# A nanobody against a cupin domain

An aspartate on a loop of the target, a Cupin type-2 domain-containing protein, meets a run of backbone groups from this nanobody. Nearby strands offer glutamates and aromatic rings. All structures and binding outcomes here come from computation rather than experiment.

Target sequence: MVKNLFSAIPAKLEQEAFNSLLEHNAVKIERIVSEGHTSPESGWYDQDLHEWVLIIQGEGHLEFEDGRIEKMKAGDHLNIPARVKHKVCWTDPNQKTIWLAVFYQD

Starting nanobody: QVQLQESGGGLVQAGGSLRLSCAASGTILLIYGAGWYRQAPGKEREFVATIKRGGSTDYADSVKGRFTISRDNAKNTVYLQMNSLKPEDTAVYYCAVSDRPRYSGEDDLQYWGQGTQVTVSS

The two are predicted to dock like this:
């Protein structure tokens, strides 16, 4: 059945919303919806899977442990290699930001 | 609805070994992050070990070299091999897992088991 990334988004978000779109042993595809949220609550994400991320709408900023900040808006995408520590340091509080994330292995 | 069932606990003499298992069932498709935590009476719950889907592990200093965390993805099961057990290892051991690929620590572990008692006699 055809599904739509813009549907089934809660009107009020206390924290980022995560929805699995596709899940197999070597790959997961996930929709993330933010509205002024940052993550993780403390520290850094330190996953041992690669993550390719795209912003479909809105704006979000990724901070890396080396101090680099990548400001992303609709259409922007970035690959985050496994074990590269990062966090979401800002998302636009005035709109829903929709991210598409692909987690994969070598 | 995800259910975690720990098993493999019990009574063992100091220097002995136990292997704990944590089987996940219900709506969880894949385990991405998993950990073992323990709590002795009157103490706060403490970190023991974690394993990520790609195989990365981390251990509390007090168990390094003695405990090994592992996983069997086909069985949705996480293990803790505990060797050279000491009376100080006596605690209820809890497993916890996440079905999300991102992991920043204990706060990202969504599902927790009911615990299994490990008692190490001197």
């Amino acid at each position: 059945m055809v599904k739509n990334l813009f549907s089934a988004i809660p009107a009020k978000l206390e924290q980022e919303a995560f929805n699995s779109l596709l899940e197999h042993n070597a790959v997961k595809i996930e929709r993330i919806v933010s509205e002024g949220h940052t993550s993780p609550e403390s520290g850094w994400y330190d996953q041992d899977l690669h993550e390719w991320v795209l912003i479909i709408q809105g704006e979000g900023h990724l901070e890396f442990e080396d101090g680099r900040i990548e400001k992303m808006k609709a259409g922007d995408h970035l690959n985050i290699p496994a074990r590269v520590k990062h966090k979401v340091c800002w998302t636009d509080p005035n709109q829903k930001t929709i991210w598409l994330a692909v987690f994969y292995q070598d | 609805q995800v259910q975690l069932q720990e098993s493999g606990g019990g009574l063992v003499q100091a220097g002995g070994s136990l292997r704990l298992s944590c089987a996940a069932s219900g709506t969880i498709l894949l385990i991405y992050g998993a950990g073992w935590y323990r709590q002795a009476p009157g103490k706060e719950r403490e970190f023991v070990a974690t394993i990520k889907r790609g195989g990365s592990t981390d251990y509390a200093d007090s168990v390094k070299g003695r405990f090994t965390i592992s996983r069997d993805n086909a069985k949705n099961t996480v293990y803790l091999q505990m060797n050279s057990l000491k009376p100080e290892d006596t605690a209820v051991y809890y497993c916890a897992v996440s079905d999300r690929p991102r992991y920043s620590g204990e706060d990202d572990l969504q599902y927790w088991g009911q615990g299994t008692q490990v008692t190490v006699s001197s």

Numbering is sequential along each chain, with no antibody scheme. At the start, the binder's CDR1 meets target Glu23, CDR2 meets Asp46 and Asp48, and CDR3 lies across Tyr45 and Phe103. Each round makes substitutions in the baseline, the best design so far.

## CDR3 and the aromatic patch

Round 1. Which is predicted to bind more strongly, D108L in CDR3 or the baseline?

Result: Neither; they look equivalent. Binder Asp108 has no steady contact, and leucine only grazes target Tyr45, while binder Arg102 loses its packing on Phe18 and Ile32. The baseline stays.

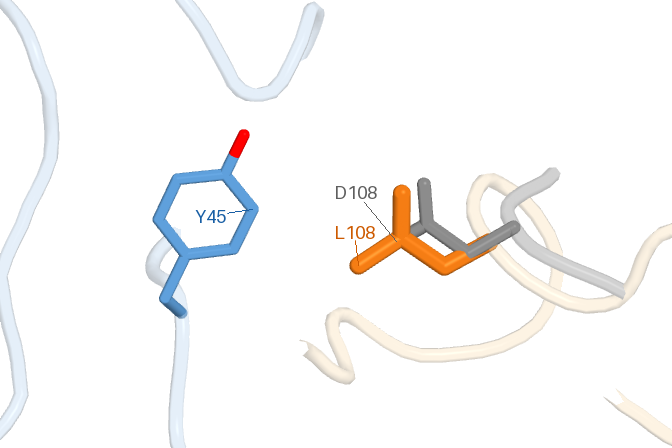
D108L beside target Tyr45, with the old side chain gray, the new one orange and target residues blue. Dashes in these pictures mark polar contacts in a single prediction; only those that persist from model to model count as bonds in the text.

Round 2. Do R100Y and R102Y, both in CDR3, hurt predicted binding?

Result: Yes, severely. In the baseline, both arginines lie against target Phe18, and Arg102 also packs on Ile32, Tyr45 and Phe103 and forms salt bridges with Glu30 and Glu51. The variant has no reliable placement. Tyrosines cannot supply that positive charge, a plausible cause, but neither substitution is isolated here.

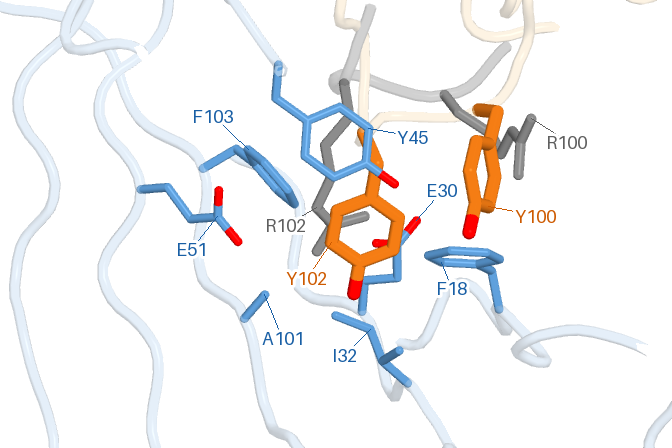
R100Y and R102Y laid onto the baseline pose, near target Phe18, Glu30, Tyr45, Glu51 and Phe103.

## Across the three binding loops

Round 3. With G54S in CDR2, would the modelled binder hold on more firmly?

Result: No, about as firmly as before. Serine keeps the glycine's backbone hydrogen bond to target Asp48 and adds a side-chain bond and packing. Binder Arg53 gains a backbone bond to Asp48, but Gly55 and Ser56 lose theirs, so the gains and losses may cancel. Glycine stays.

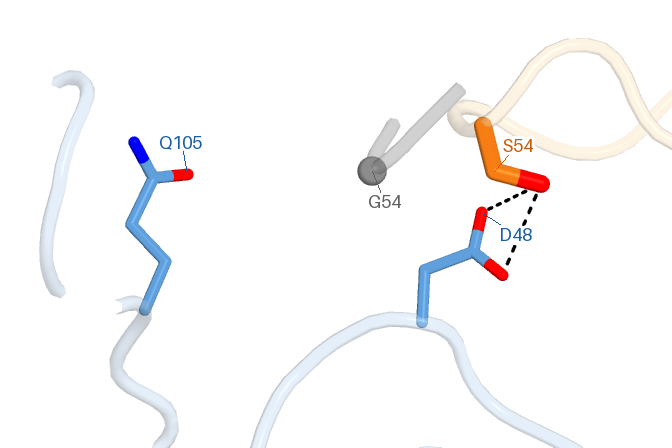
G54S beside target Asp48 and Gln105.

Round 4. In what direction, if any, does Y32P in CDR1 move predicted binding?

Result: Sharply downward. Binder Tyr32 hydrogen-bonds to target Glu23 and packs against Glu23, Lys28 and Leu49; with proline, the complex cannot be modelled with confidence. Proline lacks the reach and the hydroxyl, and may also distort the loop.

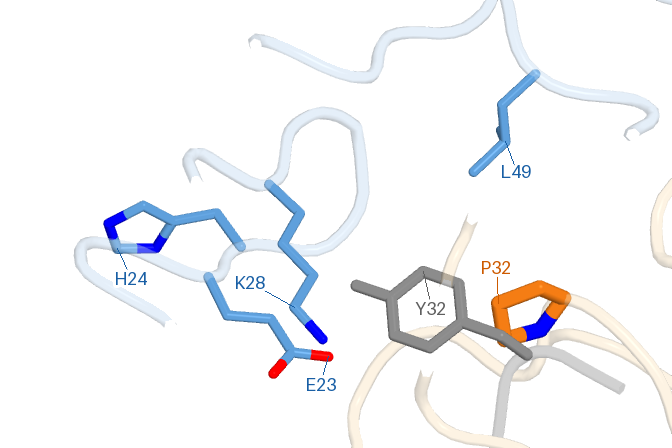
Y32P near target Glu23, His24, Lys28 and Leu49.

Round 5. How does R102D in CDR3 rank against the baseline?

Result: The baseline is predicted to bind far more strongly. No dependable pose emerges. Aspartate would bring a short, negative side chain to where the binder's arginine pairs with target Glu30 and Glu51, probably trading attraction for repulsion and giving up the aromatic packing.

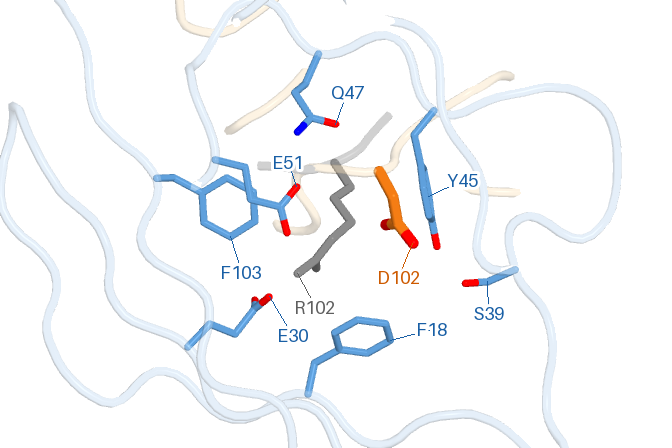
R102D laid onto the baseline pose, near target Phe18, Glu30, Tyr45, Glu51 and Phe103.

Round 6. Is R53E in CDR2 expected to hurt binding?

Result: Yes, it hurts. Binder Arg53 hydrogen-bonds to the backbone of target Asn25. Glutamate instead lies along Gln47, Asp48 and Leu49, bonding to backbone there but bringing its negative charge close to Asp48. That repulsion may contribute, as may binder Ser56 losing its packing on Asp48 and its bond to Arg83.

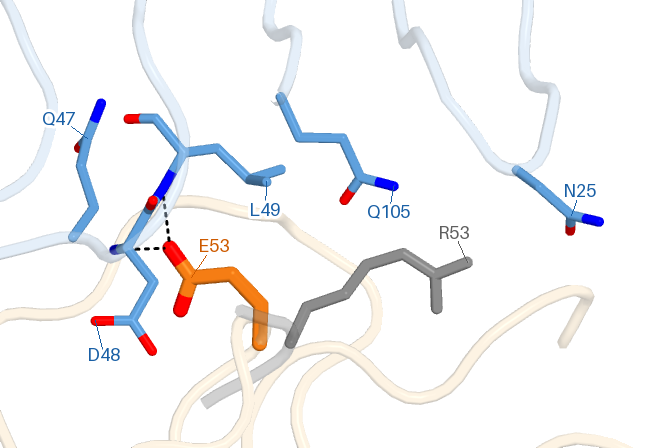
R53E among target Asn25, Gln47, Asp48 and Leu49.

Round 7. Would Y103V and S104F in CDR3 give a firmer predicted hold?

Result: No, about the same. Phenylalanine extends the serine's contact with target Pro40 and Tyr45 to Ser42, Gly43 and Trp44. Valine, however, only brushes Tyr45 and Asp46, without the tyrosine's backbone bond to Asp46, and binder Arg102 loses Phe18, Glu30 and Ile32. The changes may offset each other, and neither is kept.

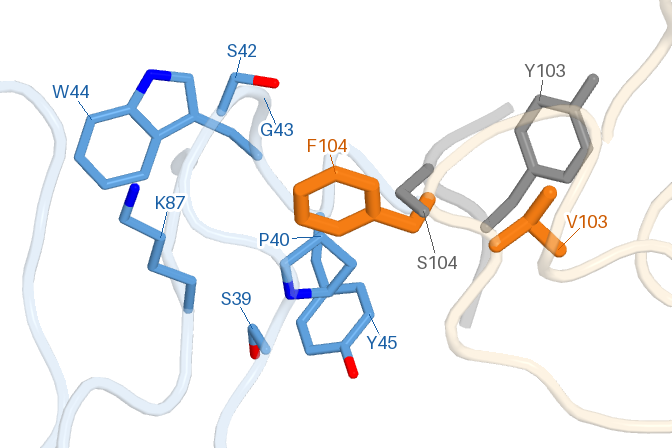
Y103V and S104F near target Pro40, Ser42, Gly43, Trp44 and Tyr45.

Round 8. Which way, if any, does Y32L in CDR1 shift modelled binding?

Result: Downward. The variant's placement is uncertain, so its contacts are unknown. Leucine is hydrophobic but, like proline, cannot reproduce the tyrosine's ring or its hydrogen bond to target Glu23, which suggests that general greasiness is not enough here.

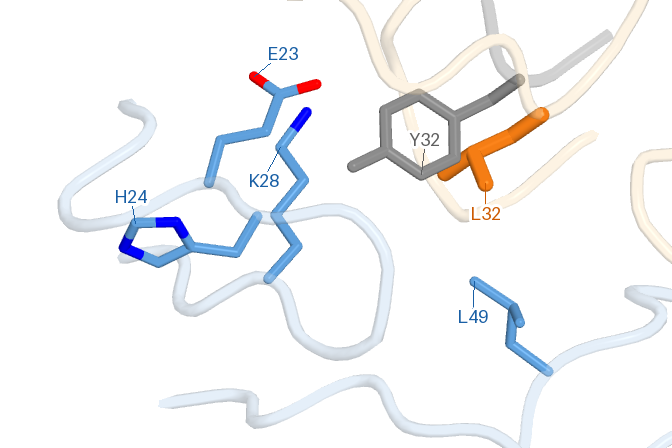
Y32L near target Glu23, His24, Lys28 and Leu49.

## CDR2 and the Asp48 loop

Round 9. Which is predicted to bind more strongly, the baseline or a variant with K52R in CDR2 and D108L in CDR3?

Result: The variant appears stronger, and it becomes the baseline. Arginine keeps the lysine's salt bridge and backbone bond with target Asp46. Its broader head extends packing from Asp48 to Asp46, Gln47 and Arg83, despite the like charge of Arg83. Binder Leu108 makes no steady contact. D108L alone was neutral, which points to K52R, although the two could cooperate.

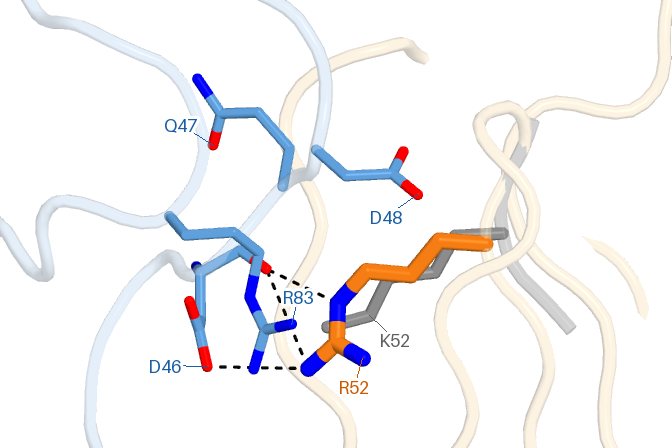
K52R beside target Asp46, Gln47, Asp48 and Arg83.

Round 10. Does R53I in CDR2 harm computed binding?

Result: Yes, it does. Isoleucine packs on target Leu49 but gives up the bond to the Asn25 backbone. Binder Ser56 regains a bond to Arg83 while losing its packing on Asp48. Both glutamate and isoleucine fall short, suggesting that arginine's length or positive charge suits this acidic surface.

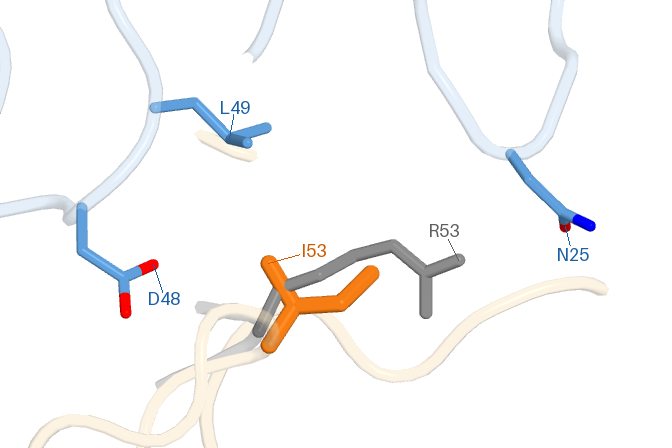
R53I near target Asn25, Asp48 and Leu49.

Round 11. Would G55P in CDR2 tighten the predicted grip?

Result: No, it loosens greatly, and no trustworthy pose remains. Binder Gly55 makes a backbone hydrogen bond to target Asp48. Proline has no backbone NH to donate and restricts the turn's shape, either of which could explain the loss.

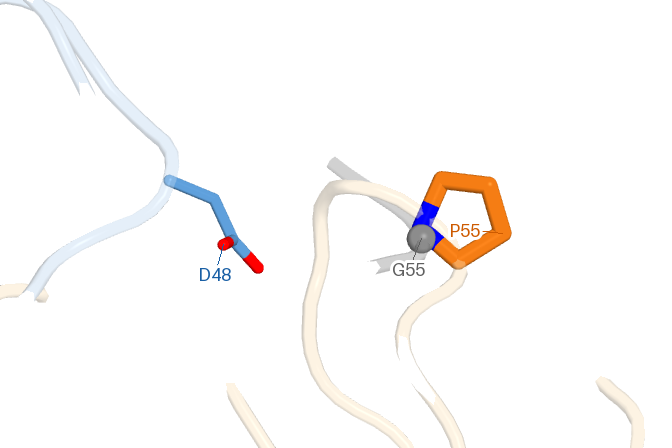
G55P beside target Asp48.

Round 12. Where, if anywhere, do G55Y and S56K in CDR2 move predicted binding?

Result: Far downward. The binder adopts a different pose. Tyr55 exchanges the glycine's bond to target Asp48 for bonds to Lys28 and the Asp46 backbone. Lys56 keeps a backbone bond to Asp48 and reaches Leu49 and Gln105, but lacks the serine's side-chain bond. The turn may be too tight for larger residues, though their separate effects are unknown.

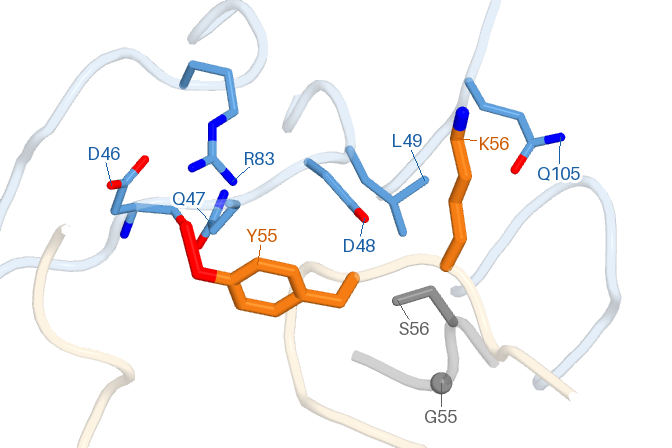
G55Y and S56K near target Asp46, Gln47, Asp48, Leu49 and Gln105, with the old binder laid onto the new pose.

## CDR1 at Glu23, and CDR3 beside it

Round 13. How does L29R in CDR1 compare with the baseline?

Result: The variant is predicted to bind more strongly and is carried forward. Binder Leu29 simply packs on target Glu23. Arginine keeps that packing and adds a hydrogen bond to the Glu23 backbone; its positive charge probably also suits the glutamate.

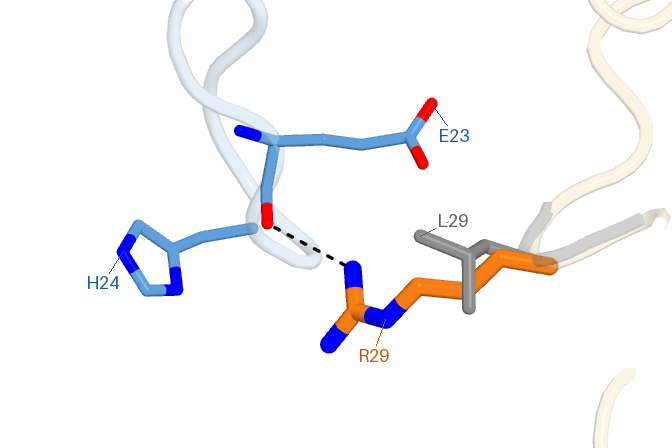
L29R beside target Glu23 and His24.

Round 14. Do R100K and R102K in CDR3 hurt modelled binding?

Result: Yes, although both keep their charge. Binder Lys100 still touches target Phe18 but lacks the salt bridge Arg100 makes to Glu30 in this baseline. Lys102 retains Tyr45, Phe103 and the Glu51 salt bridge, and adds a bond to His86. Binder Ser104 loses Pro40. Arginine's flat, branched head may serve this patch better, but the pair does not show at which position.

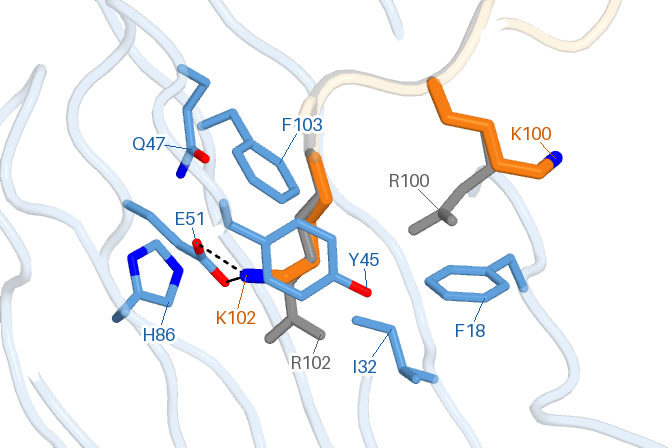
R100K and R102K near target Phe18, Tyr45, Glu51, His86 and Phe103.

Round 15. With I31V in CDR1, is the binder expected to hold on more firmly?

Result: Yes, more firmly, and this becomes the baseline. Neither isoleucine nor valine steadily touches the target. Binder Tyr103 gains packing on target Asp46, but the contacts do not really explain the improvement.

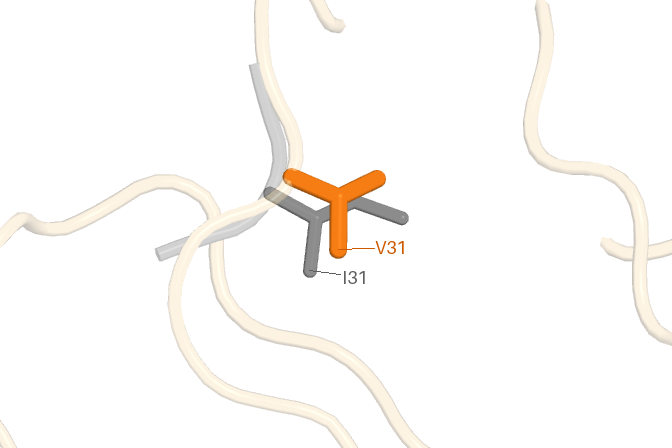
I31V, with no target residue close enough to draw.

Round 16. In what direction, if any, do R29K in CDR1 and S104L in CDR3 move predicted binding?

Result: Steeply downward. Binder Arg29 forms a salt bridge with target Glu23 in this baseline, whereas lysine makes no steady contact. Leu104 adds target Trp44 to the serine's Pro40 and Tyr45. Binder Arg53 loses its contacts with Asp48 and Leu49, and Tyr103 its packing on Asp46. The missing salt bridge is a plausible contributor, but neither substitution is tested alone.

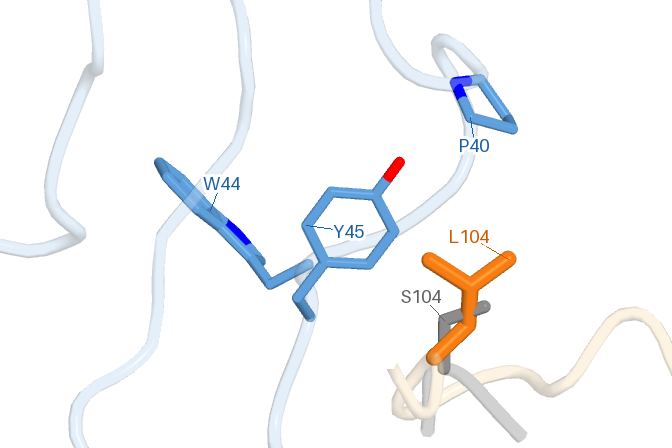
S104L beside target Pro40, Trp44 and Tyr45.

## The whole interface

The best design comes from round 15 and carries L29R, I31V, K52R and D108L. It is predicted to bind far better than the start, with a confidently modelled interface in which binder Leu108 now packs on target Tyr45.

Final nanobody: QVQLQESGGGLVQAGGSLRLSCAASGTIRLVYGAGWYRQAPGKEREFVATIRRGGSTDYADSVKGRFTISRDNAKNTVYLQMNSLKPEDTAVYYCAVSDRPRYSGEDLLQYWGQGTQVTVSS

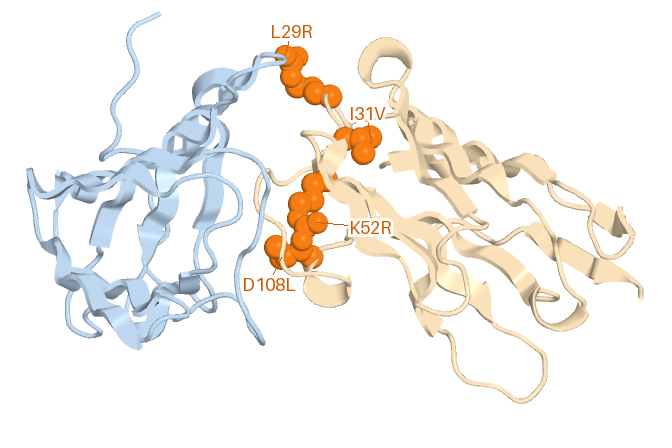
The final complex, with the target pale blue, the binder pale orange and side chains that differ from the start as orange spheres.

## What this target wants

The predictions favor binder arginines facing the target's acidic residues: Arg29 at Glu23, Arg52 at Asp46, and Arg102 at Glu30 and Glu51, where it also lies against Phe18, Tyr45 and Phe103. Keeping arginine at binder positions 53 and 100 is favored too, though 100 is never changed alone.

They also favor Tyr32, with its ring and hydroxyl at target Glu23, and a compact CDR2 turn whose Gly55 and Ser56 offer backbone bonds to target Asp48. Binder position 54 tolerates serine, and valine is preferred to isoleucine at 31 for reasons the contacts leave open.

The predictions argue against acidic residues at binder positions 53 and 102, proline at 32 or 55, and aliphatic replacements at 32 or 53. Paired substitutions that enlarge the CDR2 turn or swap arginine for lysine also fare poorly, and neither variant with extra hydrophobic bulk at 104 shows a predicted gain.